# A minibinder for aspartate kinase, step by step

The target is aspartate kinase, possibly a single domain of it.

Target sequence: MAPRVKLRLLDGAYGVARLHADASIPAWADGAGFLSISRTDDELSVVCRQERIPDDVQSDIGWNCLKLQGPFAFDETGIVLSVIEPLSTNDIGIFVVSTFDGDHLLVKSKDLEKTSELLADAGHSLV

Starting binder, 73 residues: SELLSLREAVRAALDSAGGREIASLEVRRYPDPNAPDNKLKAEITLRYADDGERKTVIYEGDEDGFRFAKEEN

Co-folded model of the target and the binder:
Amino acid sequence: MAPRVKLRLLDGAYGVARLHADASIPAWADGAGFLSISRTDDELSVVCRQERIPDDVQSDIGWNCLKLQGPFAFDETGIVLSVIEPLSTNDIGIFVVSTFDGDHLLVKSKDLEKTSELLADAGHSLV
Amino acid sequence: SELLSLREAVRAALDSAGGREIASLEVRRYPDPNAPDNKLKAEITLRYADDGERKTVIYEGDEDGFRFAKEEN
């Protein structure tokens, strides 16, 4: 039987900002909601509430954040796949940020209604 | 234990690398699912340039600050 996942829509809209790899972690990144900062040799990438991203920072905005509600055992396979597969096979653009305590799924705001329908059809629920 | 801002916690985590070169840094700040409402985790993951191994340092707190909770390797 395929997993049935409860997802929670977080408040607000999100953006993905790209800064130079050597940039300092910006003060504007910290605030309400989910925050993800990743630094590699190529860039400093920030995922946060979009209203905090300055207008002059290169960014991709208009995302909604869905938290996959646990608990899930570490050895429980297919949880994330069961959520993203119905979206990917229906051409919904997404990305996932994993943490120790779970996963956050980001979808474009324009696709949120269709995402909800697809997740429900797969046996999941959006709360 | 000392209350730290998010940026101070990141600095402390980087200092804990003992001078090793870091290939990547990831910071995740999110509501703590195992704690009362308004509690937050700050998860800081370092990946070392020399061997590709990673270390994750977890801080716990709220909007007023974070305290060190644990380290995972």

All the structures and outcomes below were computed from modelled complexes of target and binder; none was measured.

## 1. Arg7Thr, Ala23Lys, Leu25Trp and Pro33Phe

The first step made four mutations in the starting design, which served as the first template. Arg7, on helix 1, had only marginal contact with the target's Ile25 and Ala27. Ala23, on strand 1, lightly met the target's Arg39, Thr40 and Asp41. Leu25, further along that strand, paired backbone to backbone with the target's Arg39, and the loop residue Pro33 lay against the target's Asp101.

The prediction put the four-fold variant ahead of the template. Trp25 kept the backbone pairing with Arg39 and now also covered the target's Ile25, Ile37, Arg39 and Leu44. Phe33 moved over to the target's Lys67, while Thr7 and Lys23 still did little. Elsewhere, binder residue Glu26 gained contact with the target's Ser38, but Arg28 and Tyr30 each lost a hydrogen bond. The broad aromatic surface of Trp25 probably helped, though the step cannot separate it from the other three. All four mutations were carried forward into the new template.

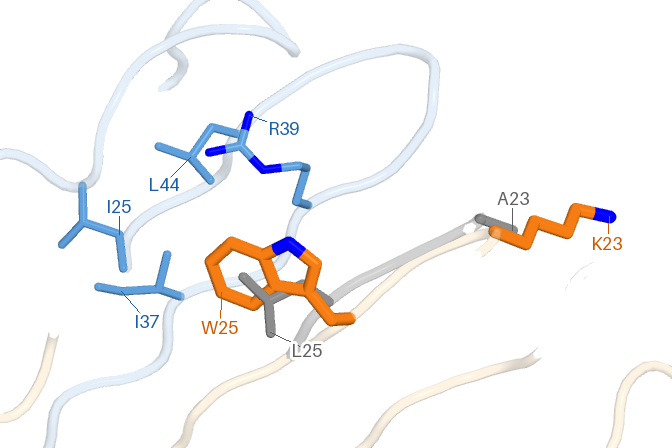
Close-up of Leu25Trp and Ala23Lys with the target's Ile25, Ile37, Arg39 and Leu44; old side chains are gray, new ones orange and target residues blue. Here and below, any dashes link polar atoms that lie close in one sampled model; the description keeps to bonds found in a majority of the models.

## 2. Val10Met, Arg29His, Tyr30His and Glu43Gly

Val10, on helix 1, rested against the target's Ile25. On strand 1, Arg29 formed a salt bridge with the target's Asp30, and its side chain hydrogen-bonded to the backbone of Gly31; its own backbone paired with Leu35, which it also touched. Its neighbour Tyr30 lay against the target's Phe34, Thr99 and Asp101. Glu43, on strand 2, touched Thr99 and Phe100 and hydrogen-bonded through its side chain to the backbone of Phe100.

This variant was inferior by the score, and by a wide margin. The model no longer placed it with confidence, so no new contacts can be described. Glycine has no side chain to replace that of Glu43, and histidine is a weaker partner for Asp30 than arginine, but the four mutations cannot be told apart. The template stayed as it was.

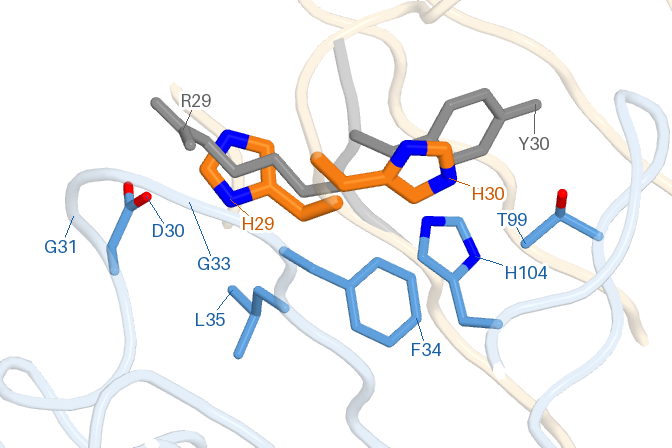
Close-up of Arg29His and Tyr30His, with the variant laid onto the earlier design's pose, and the target's Asp30, Gly31, Gly33, Phe34, Leu35, Thr99 and His104.

## 3. Glu26Thr, Val27Leu, Arg29Ala and Glu72Val

Three of these mutations fell on strand 1. Glu26 touched the target's Ser38; Val27 paired through its backbone with Ile37 and rested on it; Arg29 held Asp30, Gly31 and Leu35 as before. Glu72, on strand 4, lay against the target's Phe100.

The score hardly moved, and the template was kept. Thr26, Leu27 and Val72 held their predecessors' contacts. Ala29 still paired with Leu35 but lost both the salt bridge to Asp30 and the hydrogen bond to Gly31. Meanwhile binder residues Ile58 and Lys70 came into contact with Phe100. Gains in one place may have paid for the lost charge pairing in another, but this step alone cannot show it.

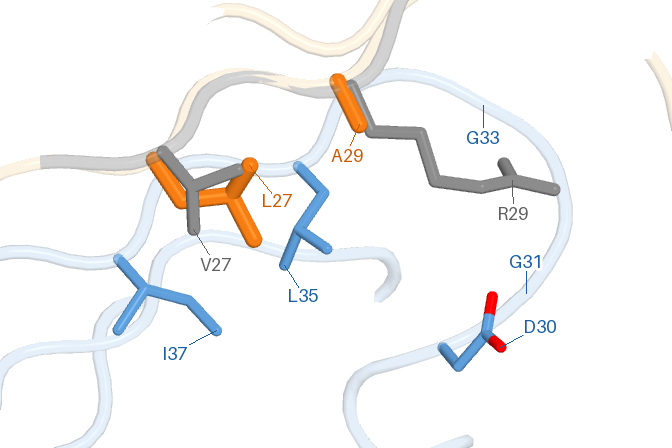
Close-up of Arg29Ala and Val27Leu with the target's Asp30, Gly31, Gly33, Leu35 and Ile37.

## 4. Glu26Gln and Arg29His

Here Glu26, beside the target's Ser38, lost its charge, and Arg29, the partner of Asp30, became histidine again, this time with Tyr30 left alone.

The pair was expected to hurt binding badly, and the template stood. Again the model reached no trustworthy placement, so the new side chains' contacts are unknown. The likelier culprit is histidine, which is shorter than arginine and often uncharged, and so poorly equipped to hold Asp30; still, the two mutations were made together.

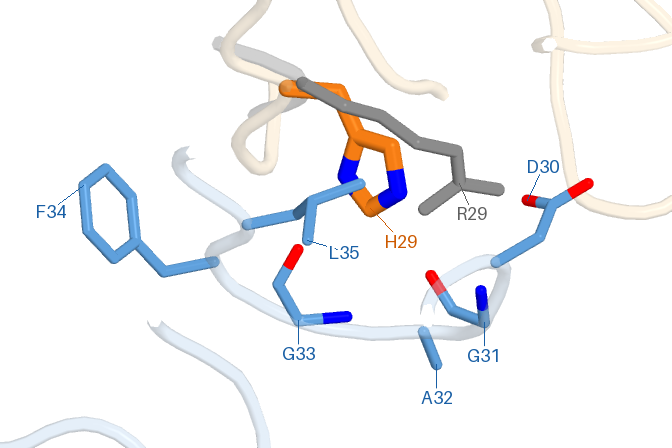
Close-up of Arg29His with the target's Asp30, Gly31, Ala32, Gly33, Phe34 and Leu35.

## 5. Ser24Asp, Arg28Phe, Tyr30His and Lys41Glu

Ser24, on strand 1, touched the target's Thr40. Arg28 hydrogen-bonded to the target's Ser36 and lay against Ser36, Val97 and Thr99. Tyr30 covered Phe34, Thr99 and Asp101, and Lys41, on strand 2, made a salt bridge with the same Asp101.

With all four mutations in place, the binder was predicted to bind far more weakly, and nothing was carried forward. No reliable pose emerged. One plausible reason is charge: Glu41 would set a negative group where a positive one had answered Asp101. How much the other three contributed is unknown.

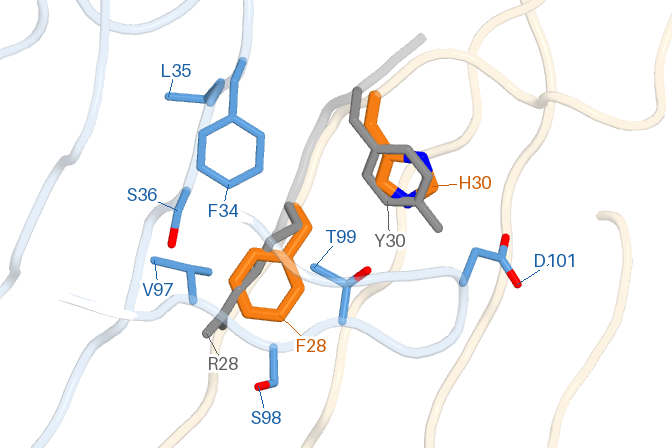
Close-up of Arg28Phe and Tyr30His with the target's Phe34, Leu35, Ser36, Val97, Ser98, Thr99 and Asp101.

## 6. Arg29Ala

This step tested Arg29 on its own. In the template its side chain reached Asp30 through a salt bridge and the backbone of Gly31 through a hydrogen bond, while its backbone paired with Leu35.

The modelled interface deteriorated sharply, and the template kept its arginine. Ala29 preserved the backbone pairing and the contact with Leu35, but the links to Asp30 and Gly31 were gone. Since nothing else was mutated, the loss belongs to this position, and the missing charged side chain is the natural explanation. It also suggests that something among the companions in step 3 had made up for the same alanine.

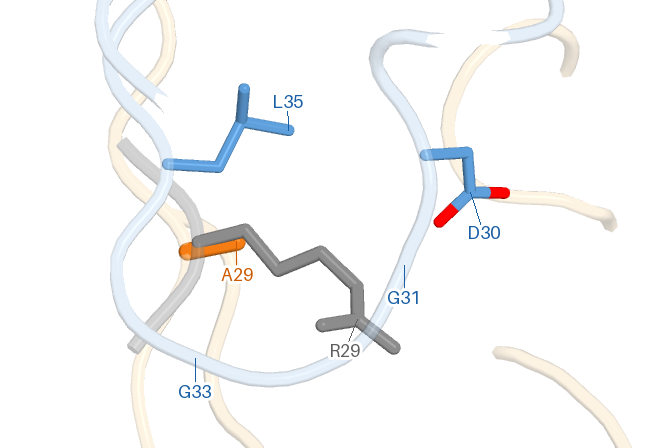
Close-up of Arg29Ala with the target's Asp30, Gly31, Gly33 and Leu35.

## 7. Leu6Tyr, Arg28Ile, Arg29Trp and Tyr30Phe

Leu6, on helix 1, lay against the target's Asp30, which Arg29 also engaged. Arg28 served Ser36, Val97 and Thr99, and Tyr30 covered Phe34, Thr99 and Asp101.

This variant fell far behind in the prediction, leaving the template unchanged. Its placement was too uncertain for contacts to be read. Both arginines had given way to uncharged side chains, so Asp30 lost its charged partner, which fits the result of the previous step. The shares of the other mutations remain open.

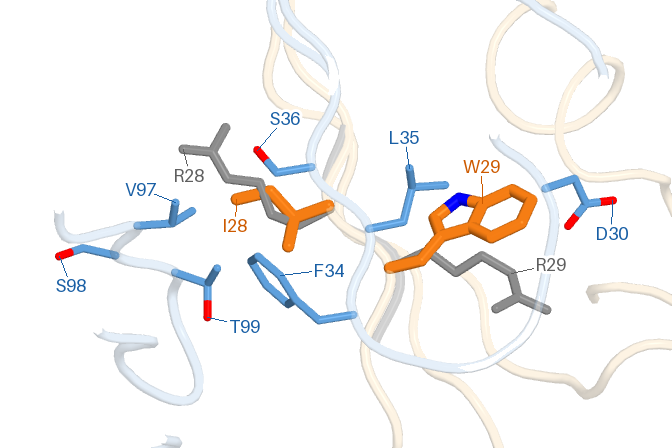
Close-up of Arg28Ile and Arg29Trp with the target's Asp30, Phe34, Leu35, Ser36, Val97, Ser98 and Thr99.

## 8. Val10Ala, Arg29Val, Tyr30Lys and Phe33Leu

Val10 touched the target's Ile25, and Phe33, in the loop after strand 1, rested on the target's Lys67. Between them in sequence, Arg29 held Asp30 and Tyr30 spread over Phe34, Thr99 and Asp101.

By the score the result was much inferior, and the template was retained. The model gave no dependable view of the new contacts. Valine cannot form a salt bridge with Asp30, and lysine lacks the aromatic ring that had faced Phe34; either could have contributed, as could the trimmed side chains at positions 10 and 33.

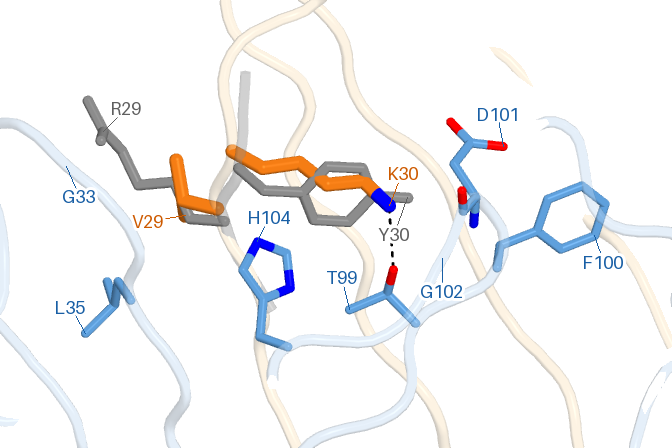
Close-up of Arg29Val and Tyr30Lys with the target's Gly33, Leu35, Thr99, Phe100, Asp101, Gly102 and His104.

## 9. Leu6Arg, Val27Ala, Lys41Ala and Glu43Gln

Leu6 sat against Asp30, Val27 against Ile37, and Lys41 was paired with Asp101. Glu43 touched Thr99 and Phe100 and hydrogen-bonded to the backbone of Phe100.

A large predicted loss followed, and the template did not change. No confident arrangement was available to show what the new residues did. Arg6 brought a positive charge towards Asp30, but Ala41 removed one from Asp101, and Ala27 offered Ile37 less hydrophobic surface. These losses may have outweighed any gain at position 6.

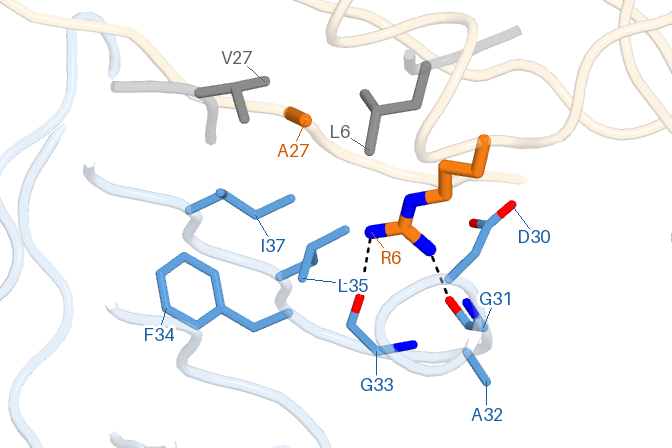
Close-up of Leu6Arg and Val27Ala with the target's Asp30, Gly31, Ala32, Gly33, Phe34, Leu35 and Ile37.

## 10. Val27Arg

Val27, in the middle of strand 1, paired with the target's Ile37 through its backbone and laid its small hydrophobic side chain against the same residue. Here it alone was mutated.

Arg27 is expected to hurt greatly, so valine stayed. The variant had no pose reliable enough to describe. A long, charged side chain is a poor match for a hydrophobic neighbour such as Ile37, which probably accounts for the drop.

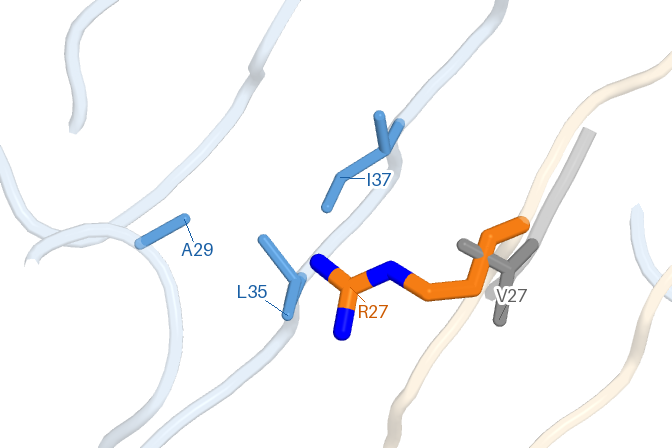
Close-up of Val27Arg, with the variant laid onto the earlier design's pose, and the target's Ala29, Leu35 and Ile37.

## 11. Glu26Met

Glu26, next along the strand, touched only the target's Ser38. This single mutation swapped its charge for a flexible hydrophobic side chain.

The prediction was essentially level, and the template kept glutamate. Met26 touched Ser38 just as Glu26 had. With so small a contact at stake, the glutamate's charge seems to matter little here.

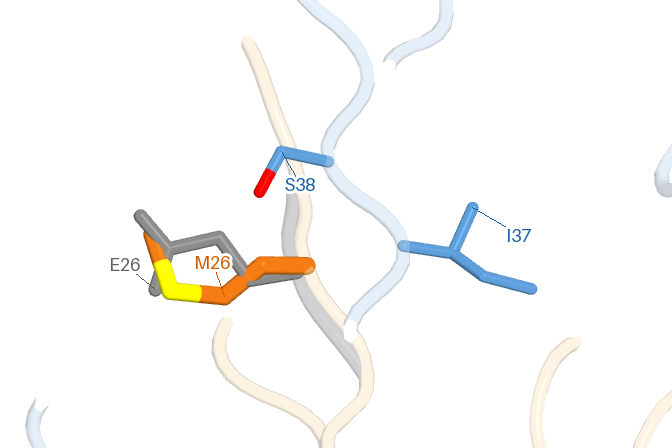
Close-up of Glu26Met with the target's Ile37 and Ser38.

## 12. Tyr30Phe and Glu43Asn

Tyr30 lay against Phe34, Thr99 and Asp101, and Glu43 against Thr99 and Phe100, with its hydrogen bond to the backbone of Phe100. The step removed the hydroxyl of one and the charge of the other.

The variant came out behind, plainly though not drastically, and neither mutation was kept. Phe30 retained only Asp101, while Asn43 gave up Phe100 and hydrogen-bonded to Asp101 instead. Binder residue Asp32 no longer sat close to the like-charged Asp101, yet that relief did not rescue the score. The contacts lost at Phe34, Thr99 and Phe100 are a reasonable explanation, shared between the two mutations.

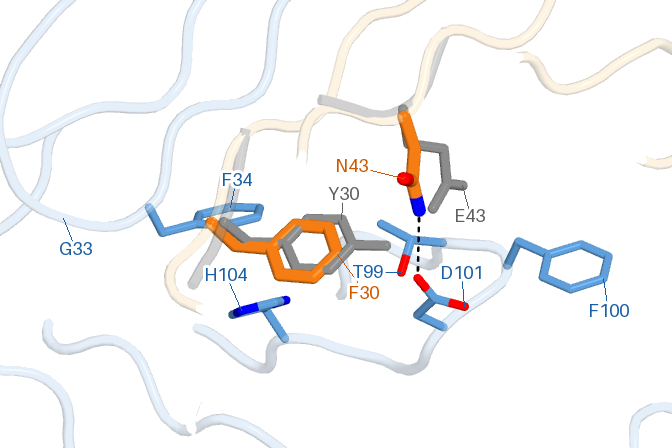
Close-up of Tyr30Phe and Glu43Asn with the target's Gly33, Phe34, Thr99, Phe100, Asp101 and His104.

## 13. Val27Leu

Position 27 was mutated alone again, this time to a slightly larger hydrophobic residue. Val27 still paired with Ile37 and rested on it.

The modelled interface improved, and Leu27 entered the template. It kept both the backbone pairing and the contact with Ile37, while binder residues Ile58 and Lys70 gained contact with Phe100, as they had in step 3. Leucine's extra hydrophobic bulk suits Ile37, though why the distant contacts appeared is not evident.

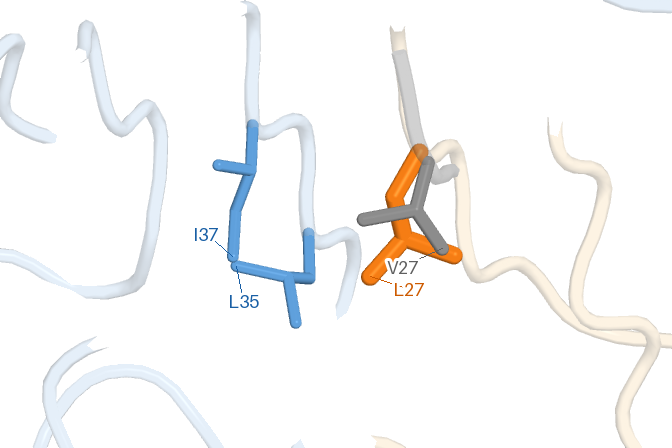
Close-up of Val27Leu with the target's Leu35 and Ile37.

## 14. Arg29Ala and Glu43Asp

In the new template, Arg29 bridged to Asp30, hydrogen-bonded to the backbones of Gly31 and Gly33, and paired with Leu35, although it also sat near the like-charged Arg52 of the target. Glu43 touched Thr99 and Phe100 and hydrogen-bonded to the backbone of Phe100.

This pair was predicted to bind more weakly, and the template held. Ala29 kept only its pairing and contact with Leu35. Asp43 preserved the hydrogen bond and the contact with Phe100 but dropped Thr99. Losing the partner of Asp30 probably cost more than moving away from Arg52 returned.

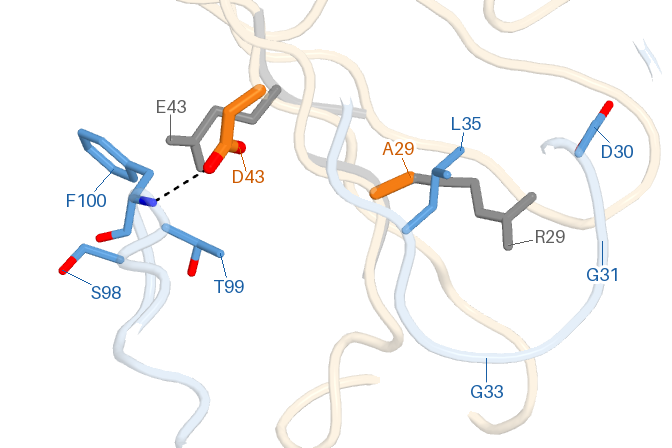
Close-up of Arg29Ala and Glu43Asp with the target's Asp30, Gly31, Gly33, Leu35, Ser98, Thr99 and Phe100.

## 15. Arg28Asn and Glu43Asp

Arg28 hydrogen-bonded to the target's Ser36 and Ser38 and lay against Ser36, Val97 and Thr99. Glu43 had the same contacts as in the step before, and Arg29 was left intact.

The double variant was superior by the score, and both mutations were carried forward. Asn28 kept the hydrogen bond to Ser36 and the contact with Thr99 but gave up the rest. Asp43 again held Phe100 by contact and hydrogen bond, and Tyr30 newly touched the target's His104. On balance the contacts do not explain the gain, nor can it be assigned to either mutation.

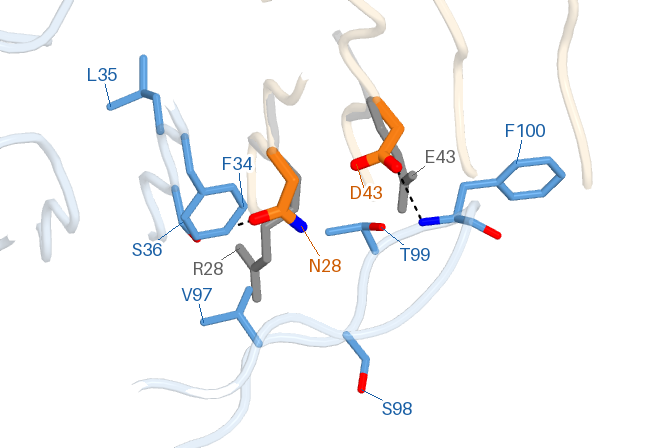
Close-up of Arg28Asn and Glu43Asp with the target's Phe34, Leu35, Ser36, Val97, Ser98, Thr99 and Phe100.

## 16. Asn28Gly

Asn28 now hydrogen-bonded to Ser36 and touched Thr99. This step stripped its side chain away.

Gly28 was inferior by the score, and asparagine stayed. Only faint contact with Leu35 and Thr99 remained, while binder residue Thr56 gained contact with Phe100. The lost polar side chain, with its hydrogen bond to Ser36, is the likely reason.

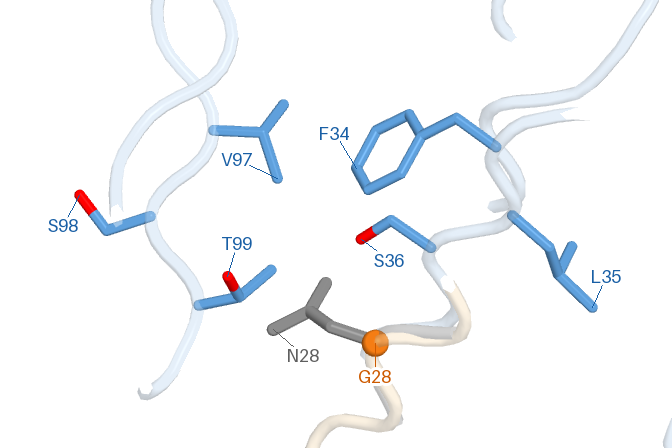
Close-up of Asn28Gly with the target's Phe34, Leu35, Ser36, Val97, Ser98 and Thr99.

## The best design

The template left standing was the design from step 15. It is predicted to bind far more tightly than the starting design, and its modelled interface is a confident one.

Final sequence: SELLSLTEAVRAALDSAGGREIKSWELNRYPDFNAPDNKLKADITLRYADDGERKTVIYEGDEDGFRFAKEEN

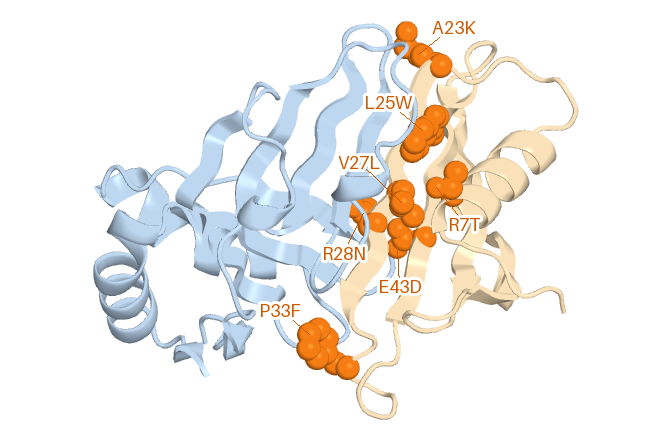
The whole final complex, with the target in pale blue, the binder in pale orange and the side chains that differ from the start as orange spheres.

## What this target wants from a binder

The predictions favor a strand that pairs with the target's Arg39, Ile37 and Leu35 and carries a different side chain at each position. Position 29 should be arginine, to answer Asp30: alanine alone cost a great deal, and no replacement there ever came out ahead. Position 27 wants a mid-sized hydrophobic residue against Ile37; leucine beat valine, and arginine failed badly. Position 28 favors a small polar side chain over none, but whether asparagine itself improves on arginine is unsettled. Position 26 is tolerant.

Other lessons are less certain, because the mutations came in groups. Trp25 arrived with a gain and covers a hydrophobic patch around Ile25, Ile37 and Leu44. Tyr30 looks worth keeping near Phe34, Thr99 and Asp101, since every variant that replaced it fell behind. Lys41 suits the negative Asp101, and an acid at position 43 can hold the backbone of Phe100; aspartate did so in both a losing and a winning pair. On helix 1, keeping Leu6 and Val10 is the cautious choice.

Above all, the predictions advise against leaving Asp30 without its positive partner, placing a charge against Ile37, or removing the side chain at position 28. Putting a negative charge opposite Asp101 also looks unwise, though it was never tested alone.